Side-chain recognition between a minibinder and a DUF7674 protein

The starting design was a 67-residue minibinder that laid three helices against a largely helical surface of its target, a DUF7674 domain-containing protein from Bacteroidota. All structures and binding changes described here were predicted by computation, and none was observed experimentally.

Target sequence: MKTKIINTIRQWTPEAADPIAKIEHEEDTVANDLILNRLVDICLQKIYSGSVTEMERVQEIAKVVNLLYQEGNQYTRNAIENEFLTALSFEESPGSLKKHLELFPVELRKGYIKTILEN

Starting binder sequence: SGKRRRNMLRVLRRFGLTEEQRRRKRIRLHTNLFNILTDLLANGLAEDPEETRRYIAAAAERIRELQ

In silico complex, binder last:
């Protein structure tokens, strides 16, 4: 039985299907961290592409992460902050922070700002 | 703080950054956040102006701490 994080991402994020298949043999906490890190890479590739369609996918992925962030327990929120938000914040390019803040739902955006200020 | 130290170690492992490169990235990140939030407030676009002012002050303090 896979974790809530893995199951939710698998259900709503087609881009994660292959990455999940490669990591789901790992211990649950390791697998959660790896997939959240992998979502950073997926989102950054799409943002870098400059494609409107790819950017819409980033917004949808952000909604999935936001659902987990709002509805999850403290472990889930901490995992998202540590493995998704922190990693994303350090992938800087001109204008990247503003773009991230514009793409995120309000709850995840607040978590992002909090995470940045804690670092 | 312990969370800040743990997050920095994760960033170092993921990105291969030296301590000095990490410090520079943190300064830039807080400066960018400061500027974005200041612009939102100045343009009347902040959804919660009091919260936004708190975040601006926190970013400024972090920049001073990192210098």
């Amino acid at each position: 039985m896979k974790t809530k994080i893995i199951n939710t991402i698998r259900q709503w994020t087609p881009e994660a299907a292959d990455p999940i298949a490669k990591i789901e043999h790992e211990e649950d906490t390791v697998a959660n961290d790896l997939i959240l890190n992998r979502l950073v890479d997926i989102c950054l590739q799409k943002i870098y592409s400059g494609s409107v369609t790819e950017m819409e996918r980033v917004q949808e992925i952000a909604k999935v992460v936001n659902l987990l962030y709002q509805e999850g327990n403290q472990y889930t929120r901490n995992a998202i902050e540590n493995e998704f938000l922190t990693a994303l914040s350090f992938e800087e390019s001109p204008g990247s922070l503003k773009k991230h803040l514009e793409l995120f739902p309000v709850e995840l955006r607040k978590g992002y700002i909090k995470t940045i200020l804690e670092n | 703080s312990g969370k800040r130290r743990r997050n920095m170690l994760r960033v170092l492992r993921r990105f291969g950054l030296t301590e000095e490169q990490r410090r520079r990235k943190r300064i830039r990140l807080h400066t960018n956040l400061f500027n974005i939030l200041t612009d939102l407030l100045a343009n009347g676009l902040a959804e919660d102006p009091e919260e936004t002012r708190r975040y601006i002050a926190a970013a400024a303090e972090r920049i001073r701490e990192l210098q």

Binder helix 1 offered basic side chains to the target's acidic Asp41, Glu81, Glu83 and Glu118, and joined helix 2 in surrounding target Phe90. Helix 2 also formed salt bridges with target Glu92 and covered a hydrophobic patch of target Leu97, Leu101, Ile113, Ile116 and Leu117. Helix 3 rested on target Ile113 and Leu117. Each round was built on and compared with the baseline, the best design up to that point.

1. The first round tested p.Arg4Thr/p.Arg10His. Binder Arg4 had hydrogen-bonded to the backbone of target Glu118, while Arg10 lay against target Asn82 and formed a salt bridge with Glu83. The mutations made no appreciable difference to predicted binding, and the baseline stood. Thr4 had no stable contact and His10 hydrogen-bonded to target Glu83, suggesting that neither arginine was essential.

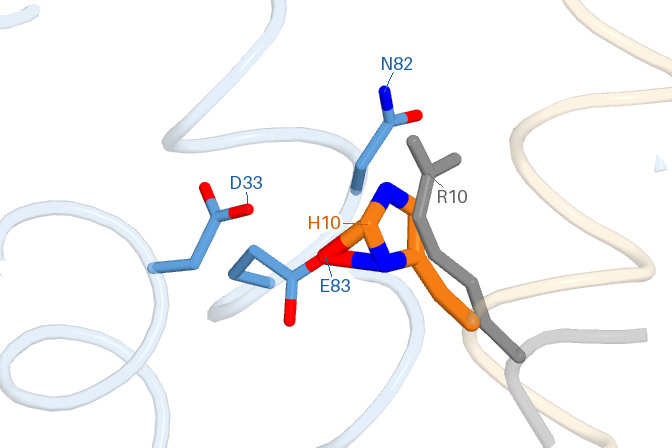
The p.Arg10His site, with the old side chain in gray, the new one in orange and target Asp33, Asn82 and Glu83 in blue. These views use one predicted model apiece and draw its polar contacts as dashes; the description keeps to bonds found in a majority of the models.

2. In p.Arg4Lys/p.Leu37Ser, the same Arg4 was replaced along with binder Leu37, which had only grazed target Ile113. The modelled variant bound far less favorably than the baseline and was set aside. Lys4 scarcely reached target Glu118, Ser37 had no lasting partner, and binder Leu33 lost target Leu97 and Ile116. Leu37 may have supported helix 2, although its effect was not isolated.

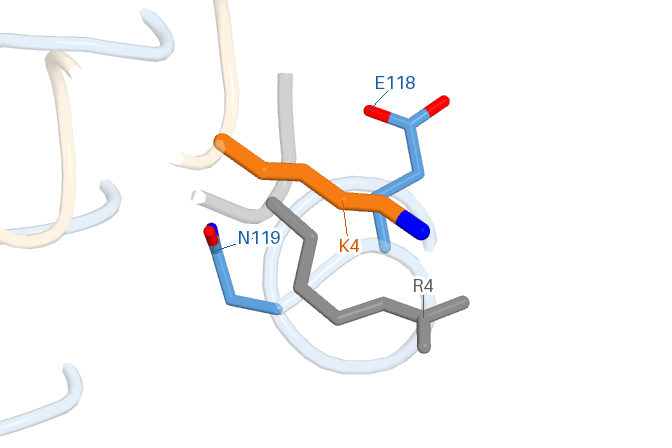
The p.Arg4Lys site beside target Glu118 and Asn119.

3. Next came p.Arg14Glu/p.Ile36Asn. Binder Arg14 had paired with target Asp41 and touched Val40 and Ala87, while Ile36 covered target Leu97, Lys98 and Leu101. The result was predicted to be a looser binder and was not kept. The pose shifted, Glu14 merely brushed target Phe90, and Asn36 lost target Leu97. Charge repulsion and reduced hydrophobic contact could both have contributed.

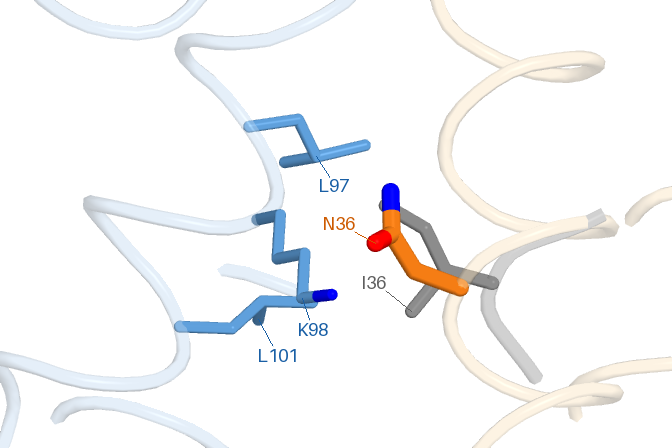
The p.Ile36Asn site with target Leu97, Lys98 and Leu101.

4. The pair p.Arg10Ser/p.Leu33Val shortened the partner of target Glu83 and the leucine that spanned target Leu97, Ile113, Ile116 and Leu117. Computed binding fell sharply, leaving the baseline in place. In a shifted pose, Ser10 hardly met the target and Val33 retained only target Ile116 and Leu117. Since position 10 had tolerated histidine, valine's short reach seemed the likelier cause.

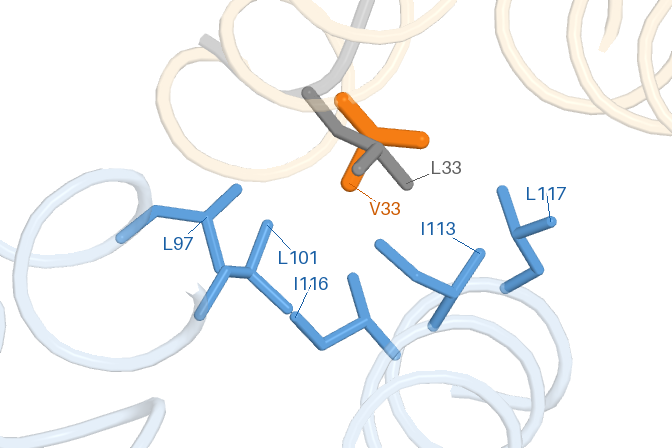
The p.Leu33Val site among target Leu97, Leu101, Ile113, Ile116 and Leu117.

5. The mutation p.Tyr55Asn replaced a helix 3 ring that had rested on target Ile113 and Leu117. It made the design bind better in the model, and the variant became the baseline. Asn55 touched the same residues, while binder Asn7 lost target Thr86. These contacts did not explain the gain, though a smaller polar group may have fitted more easily.

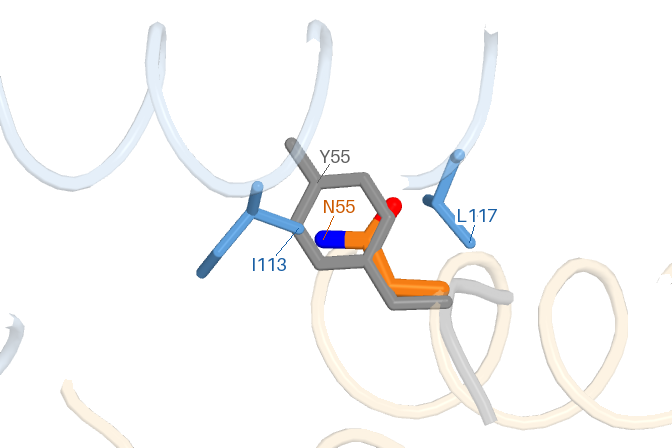
The p.Tyr55Asn site against target Ile113 and Leu117.

6. With p.Leu33Tyr/p.Glu51Trp, aromatic rings replaced the binder's leucine on the hydrophobic patch and a helix 3 glutamate that had skimmed target Lys110. The variant was predicted to bind far less favorably and was dropped. Its position on the target could not be assigned reliably, so crowding by Tyr33 remained a conjecture.

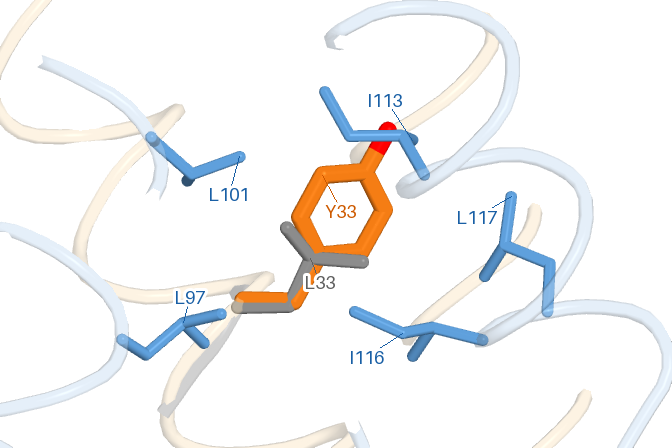
The p.Leu33Tyr site with target Leu97, Leu101, Ile113, Ile116 and Leu117.

7. Under evaluation next was p.Lys3Tyr. Binder Lys3 had formed salt bridges with target Glu81 and Glu118, close to the like charge of target Lys114. The modelled binder was about as tight as the baseline, which was retained. Tyr3 found no stable partner, so relief of repulsion may have offset the lost attraction.

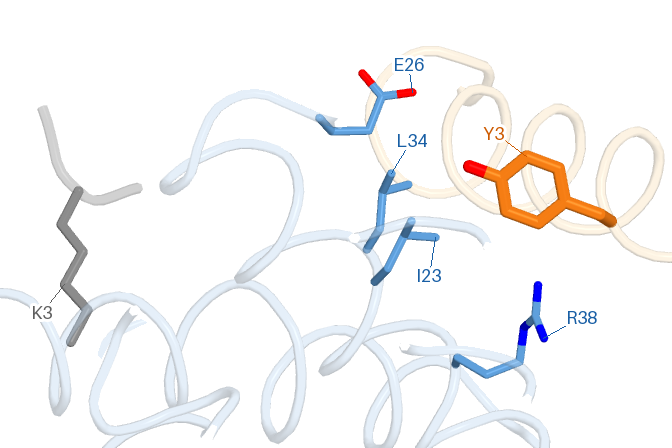
The p.Lys3Tyr site, with the old binder overlaid on the new pose and target Ile23, Glu26, Leu34 and Arg38 drawn.

8. The mutation p.Ala58Val enlarged a helix 3 residue lying against target Leu117. Predicted binding stayed level, and alanine was kept. Val58 met the same leucine, while binder Arg62 lost its hydrogen bond to the backbone of target Asn119. The extra bulk apparently offered no net benefit.

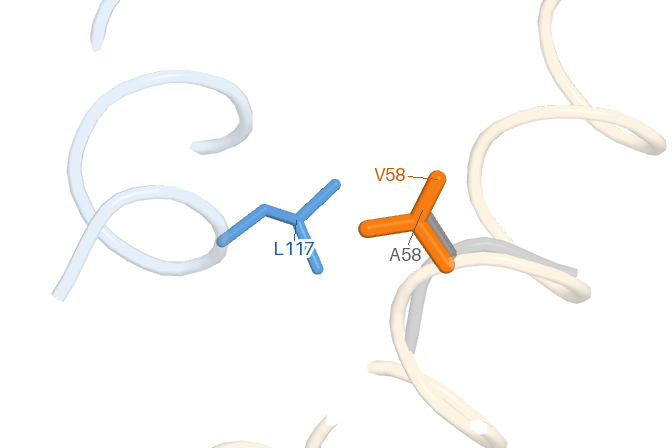
The p.Ala58Val site beside target Leu117.

9. Both mutations in p.Arg26Ala/p.Leu29Ile lay in helix 2. Arg26 had touched target Phe90 and bonded to the Asn119 backbone, while Leu29 contacted target Ser89 and Ile116. Together they improved predicted binding and entered the baseline. Ala26 and Ile29 both met target Phe90, Ile29 kept target Ile116, and binder Arg22 gained hydrogen bonds to target Asn119. Repacking around the ring may have helped, but neither mutation could be credited alone.

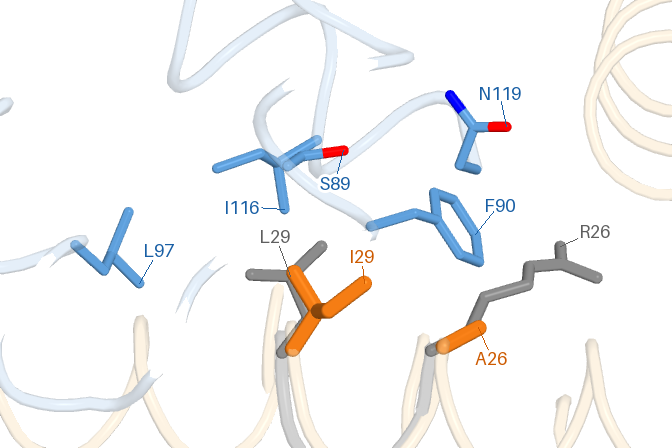
The p.Arg26Ala/p.Leu29Ile sites with target Ser89, Phe90, Leu97, Ile116 and Asn119.

10. In p.Asn55Ile/p.Ala58Phe, both replaced residues had touched target Leu117, and Asn55 also reached target Ile113. The modelled complex was less favorable than the baseline, which stood. Ile55 held only target Ile113, Phe58 stayed on target Leu117, and binder Leu33 lost target Ile116. Added bulk on helix 3 may have disturbed the neighboring helix.

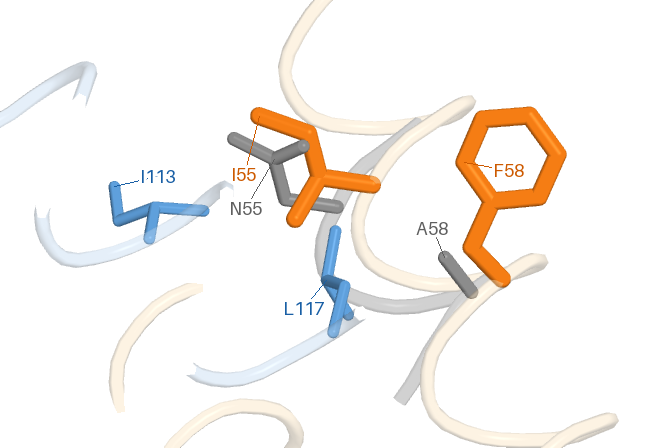
The p.Asn55Ile/p.Ala58Phe sites against target Ile113 and Leu117.

11. This round examined p.Arg22Glu/p.Ile29Gln. Both binder residues had flanked target Phe90, with Arg22 also bonding to target Asn119 and Ile29 touching target Ile116. A looser binder was predicted, and it was not carried forward. Glu22 lost stable contact, while Gln29 hydrogen-bonded to target Asn119 and the Ser89 backbone. The new polar bonds apparently could not repay what had been removed.

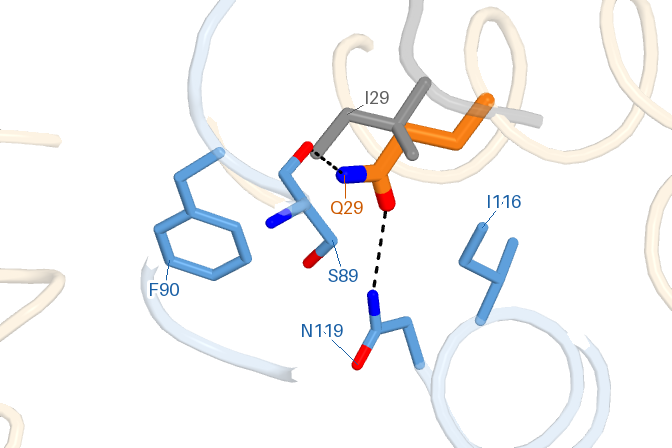
The p.Ile29Gln site among target Ser89, Phe90, Ile116 and Asn119.

12. The mutation p.Leu66Glu put a charge near the end of helix 3, where leucine had made no persistent target contact. Computed binding was essentially flat, and the baseline was unchanged. Glu66 only brushed target Asn119, as might be expected of a peripheral position.

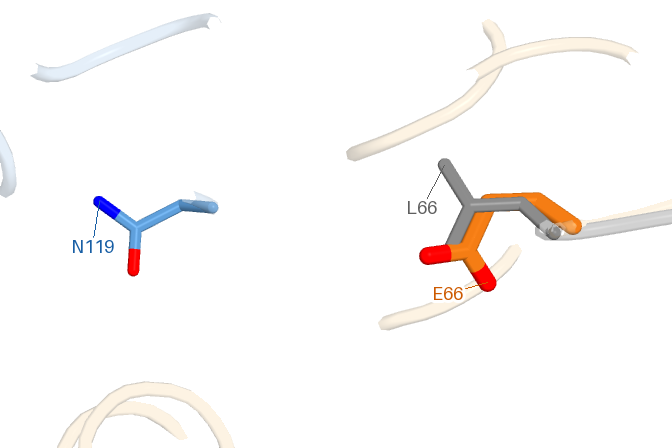
The p.Leu66Glu site near target Asn119.

13. With p.Leu33Met, a flexible side chain replaced the leucine contacting target Leu97, Ile113, Ile116 and Leu117. The design was predicted to bind much as before, so leucine stayed. Met33 kept all of those partners except Leu97. Similar size and hydrophobicity probably made it an adequate substitute.

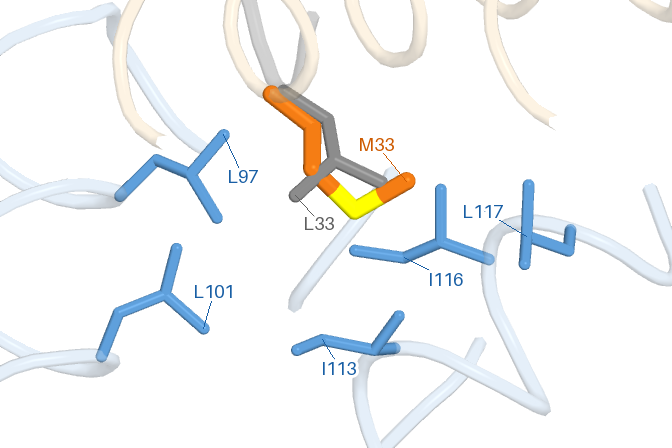
The p.Leu33Met site among target Leu97, Leu101, Ile113, Ile116 and Leu117.

14. The pair p.Arg10Lys/p.Ala58Met changed the binder's partners for target Glu83 and Leu117, respectively. In the model, the variant bound about as favorably as the baseline and did not replace it. Lys10 preserved the salt bridge and Met58 the nonpolar contact, which plausibly explained the tolerance.

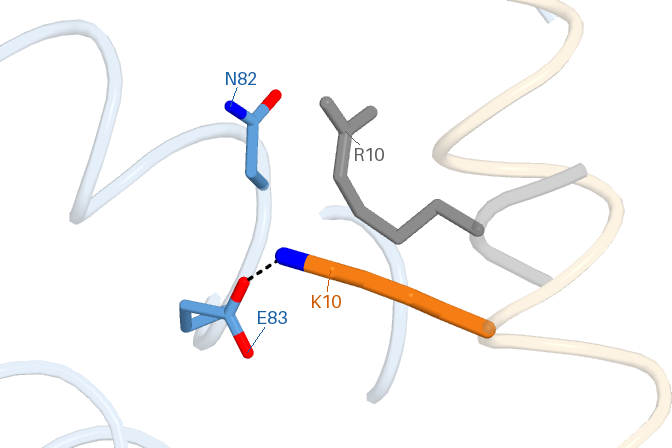
The p.Arg10Lys site beside target Asn82 and Glu83.

15. Helix 1 was altered by p.Asn7Arg/p.Leu12Met. Asn7 had leaned on target Asn119, whereas Leu12 had no regular target partner. The result was a tighter predicted binder and became the baseline. Arg7 formed salt bridges with target Glu81 and Glu118 and hydrogen bonds with Asn82 and Asn119, and binder Met8 gained contact with target Phe90 and Asn119. Met12 remained unengaged, making arginine's reach and charge the likelier cause, though it was not tested alone.

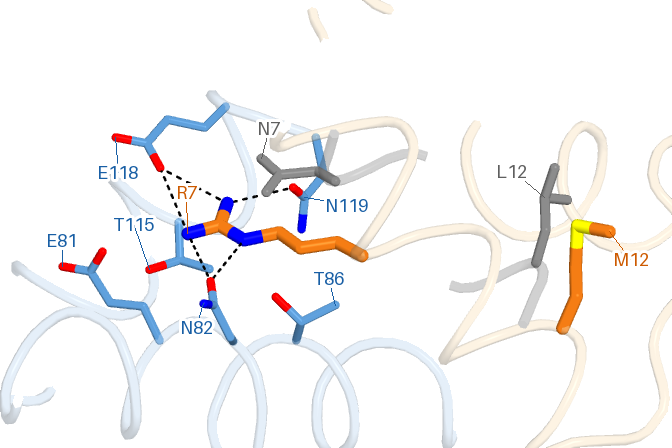
The p.Asn7Arg/p.Leu12Met sites with target Glu81, Asn82, Thr86, Thr115, Glu118 and Asn119.

16. In p.Lys25Leu/p.Asn55Trp, the outgoing lysine had paired with target Glu92, lain against target Phe90 and bonded to its backbone, while the asparagine touched target Leu117. Predicted binding went down, and the baseline held. Leu25 kept only the packing against target Phe90, and binder Arg28 also lost target Glu92. Trp55 spread over target Lys110, Ile113 and Leu117, but this apparently did not compensate and may itself have been unfavorable.

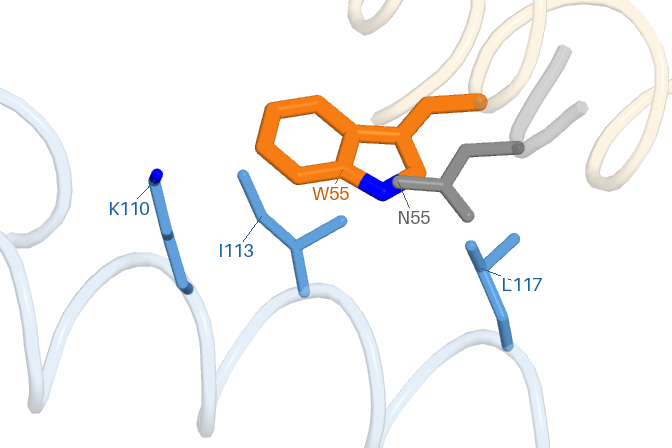
The p.Asn55Trp site against target Lys110, Ile113 and Leu117.

17. The pair p.Val11Leu/p.Ala59Trp enlarged a helix 1 valine resting on target Phe90 and a helix 3 alanine that just reached target Leu117. It made predicted binding far worse and was not kept. Leu11 added target Thr86 and Ala87, while Trp59 still hardly met the target. Binder Met8 lost target Phe90, and Lys25 lost its salt bridge to target Glu92. Either larger residue may have upset the fit of the helices.

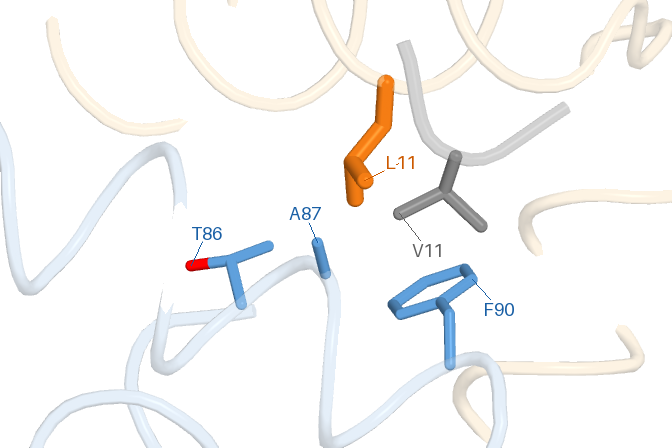
The p.Val11Leu site with target Thr86, Ala87 and Phe90.

The best design overall came from round 15. It carried p.Asn7Arg/p.Leu12Met/p.Arg26Ala/p.Leu29Ile/p.Tyr55Asn and was predicted to bind far better than the start, with a confidently modelled interface.

Final binder sequence: SGKRRRRMLRVMRRFGLTEEQRRRKAIRIHTNLFNILTDLLANGLAEDPEETRRNIAAAAERIRELQ

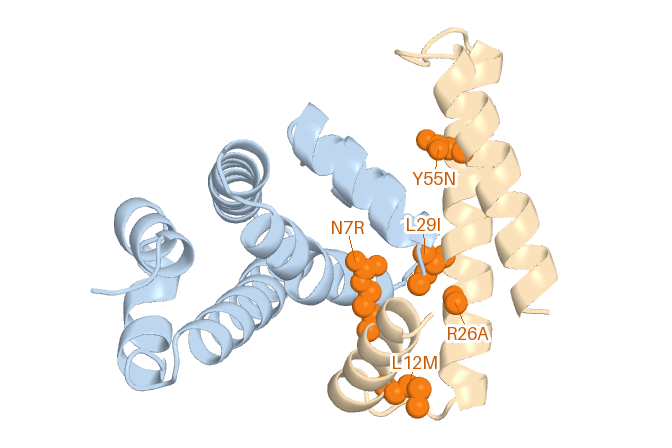
The whole final complex, with the target in pale blue, the binder in pale orange and side chains that differ from the start as orange spheres.

Taken together, the predictions favored a fitted hydrophobic center bordered by positive charge. Binder Ile29, Leu33 and Ile36 covered the target's hydrophobic patch with medium-sized aliphatic groups, and methionine was an acceptable alternative at 33. Binder Met8, Val11, Phe15, Arg22, Lys25 and Ile29 enclosed target Phe90, with alanine sufficient at binder position 26. Around this center, the preferred design set Arg7 against target Glu81 and Glu118, Arg14 against target Asp41, and Lys25 and Arg28 against target Glu92. On helix 3, the predictions favored a small polar asparagine at 55 and accepted alanine, valine or methionine at 58. Binder positions 3, 4, 10 and 66 allowed some variation.

The warnings were less certain, because every predicted loss came from paired mutations. They argued against acidic residues at binder positions 14 and 22, loss of charge at 25, polar residues at 29, 36 and 37, a shorter or aromatic residue at 33, extra bulk at 11, and large rings on helix 3. For this target, modelled binding appeared to depend more on matching size and charge than on adding contact.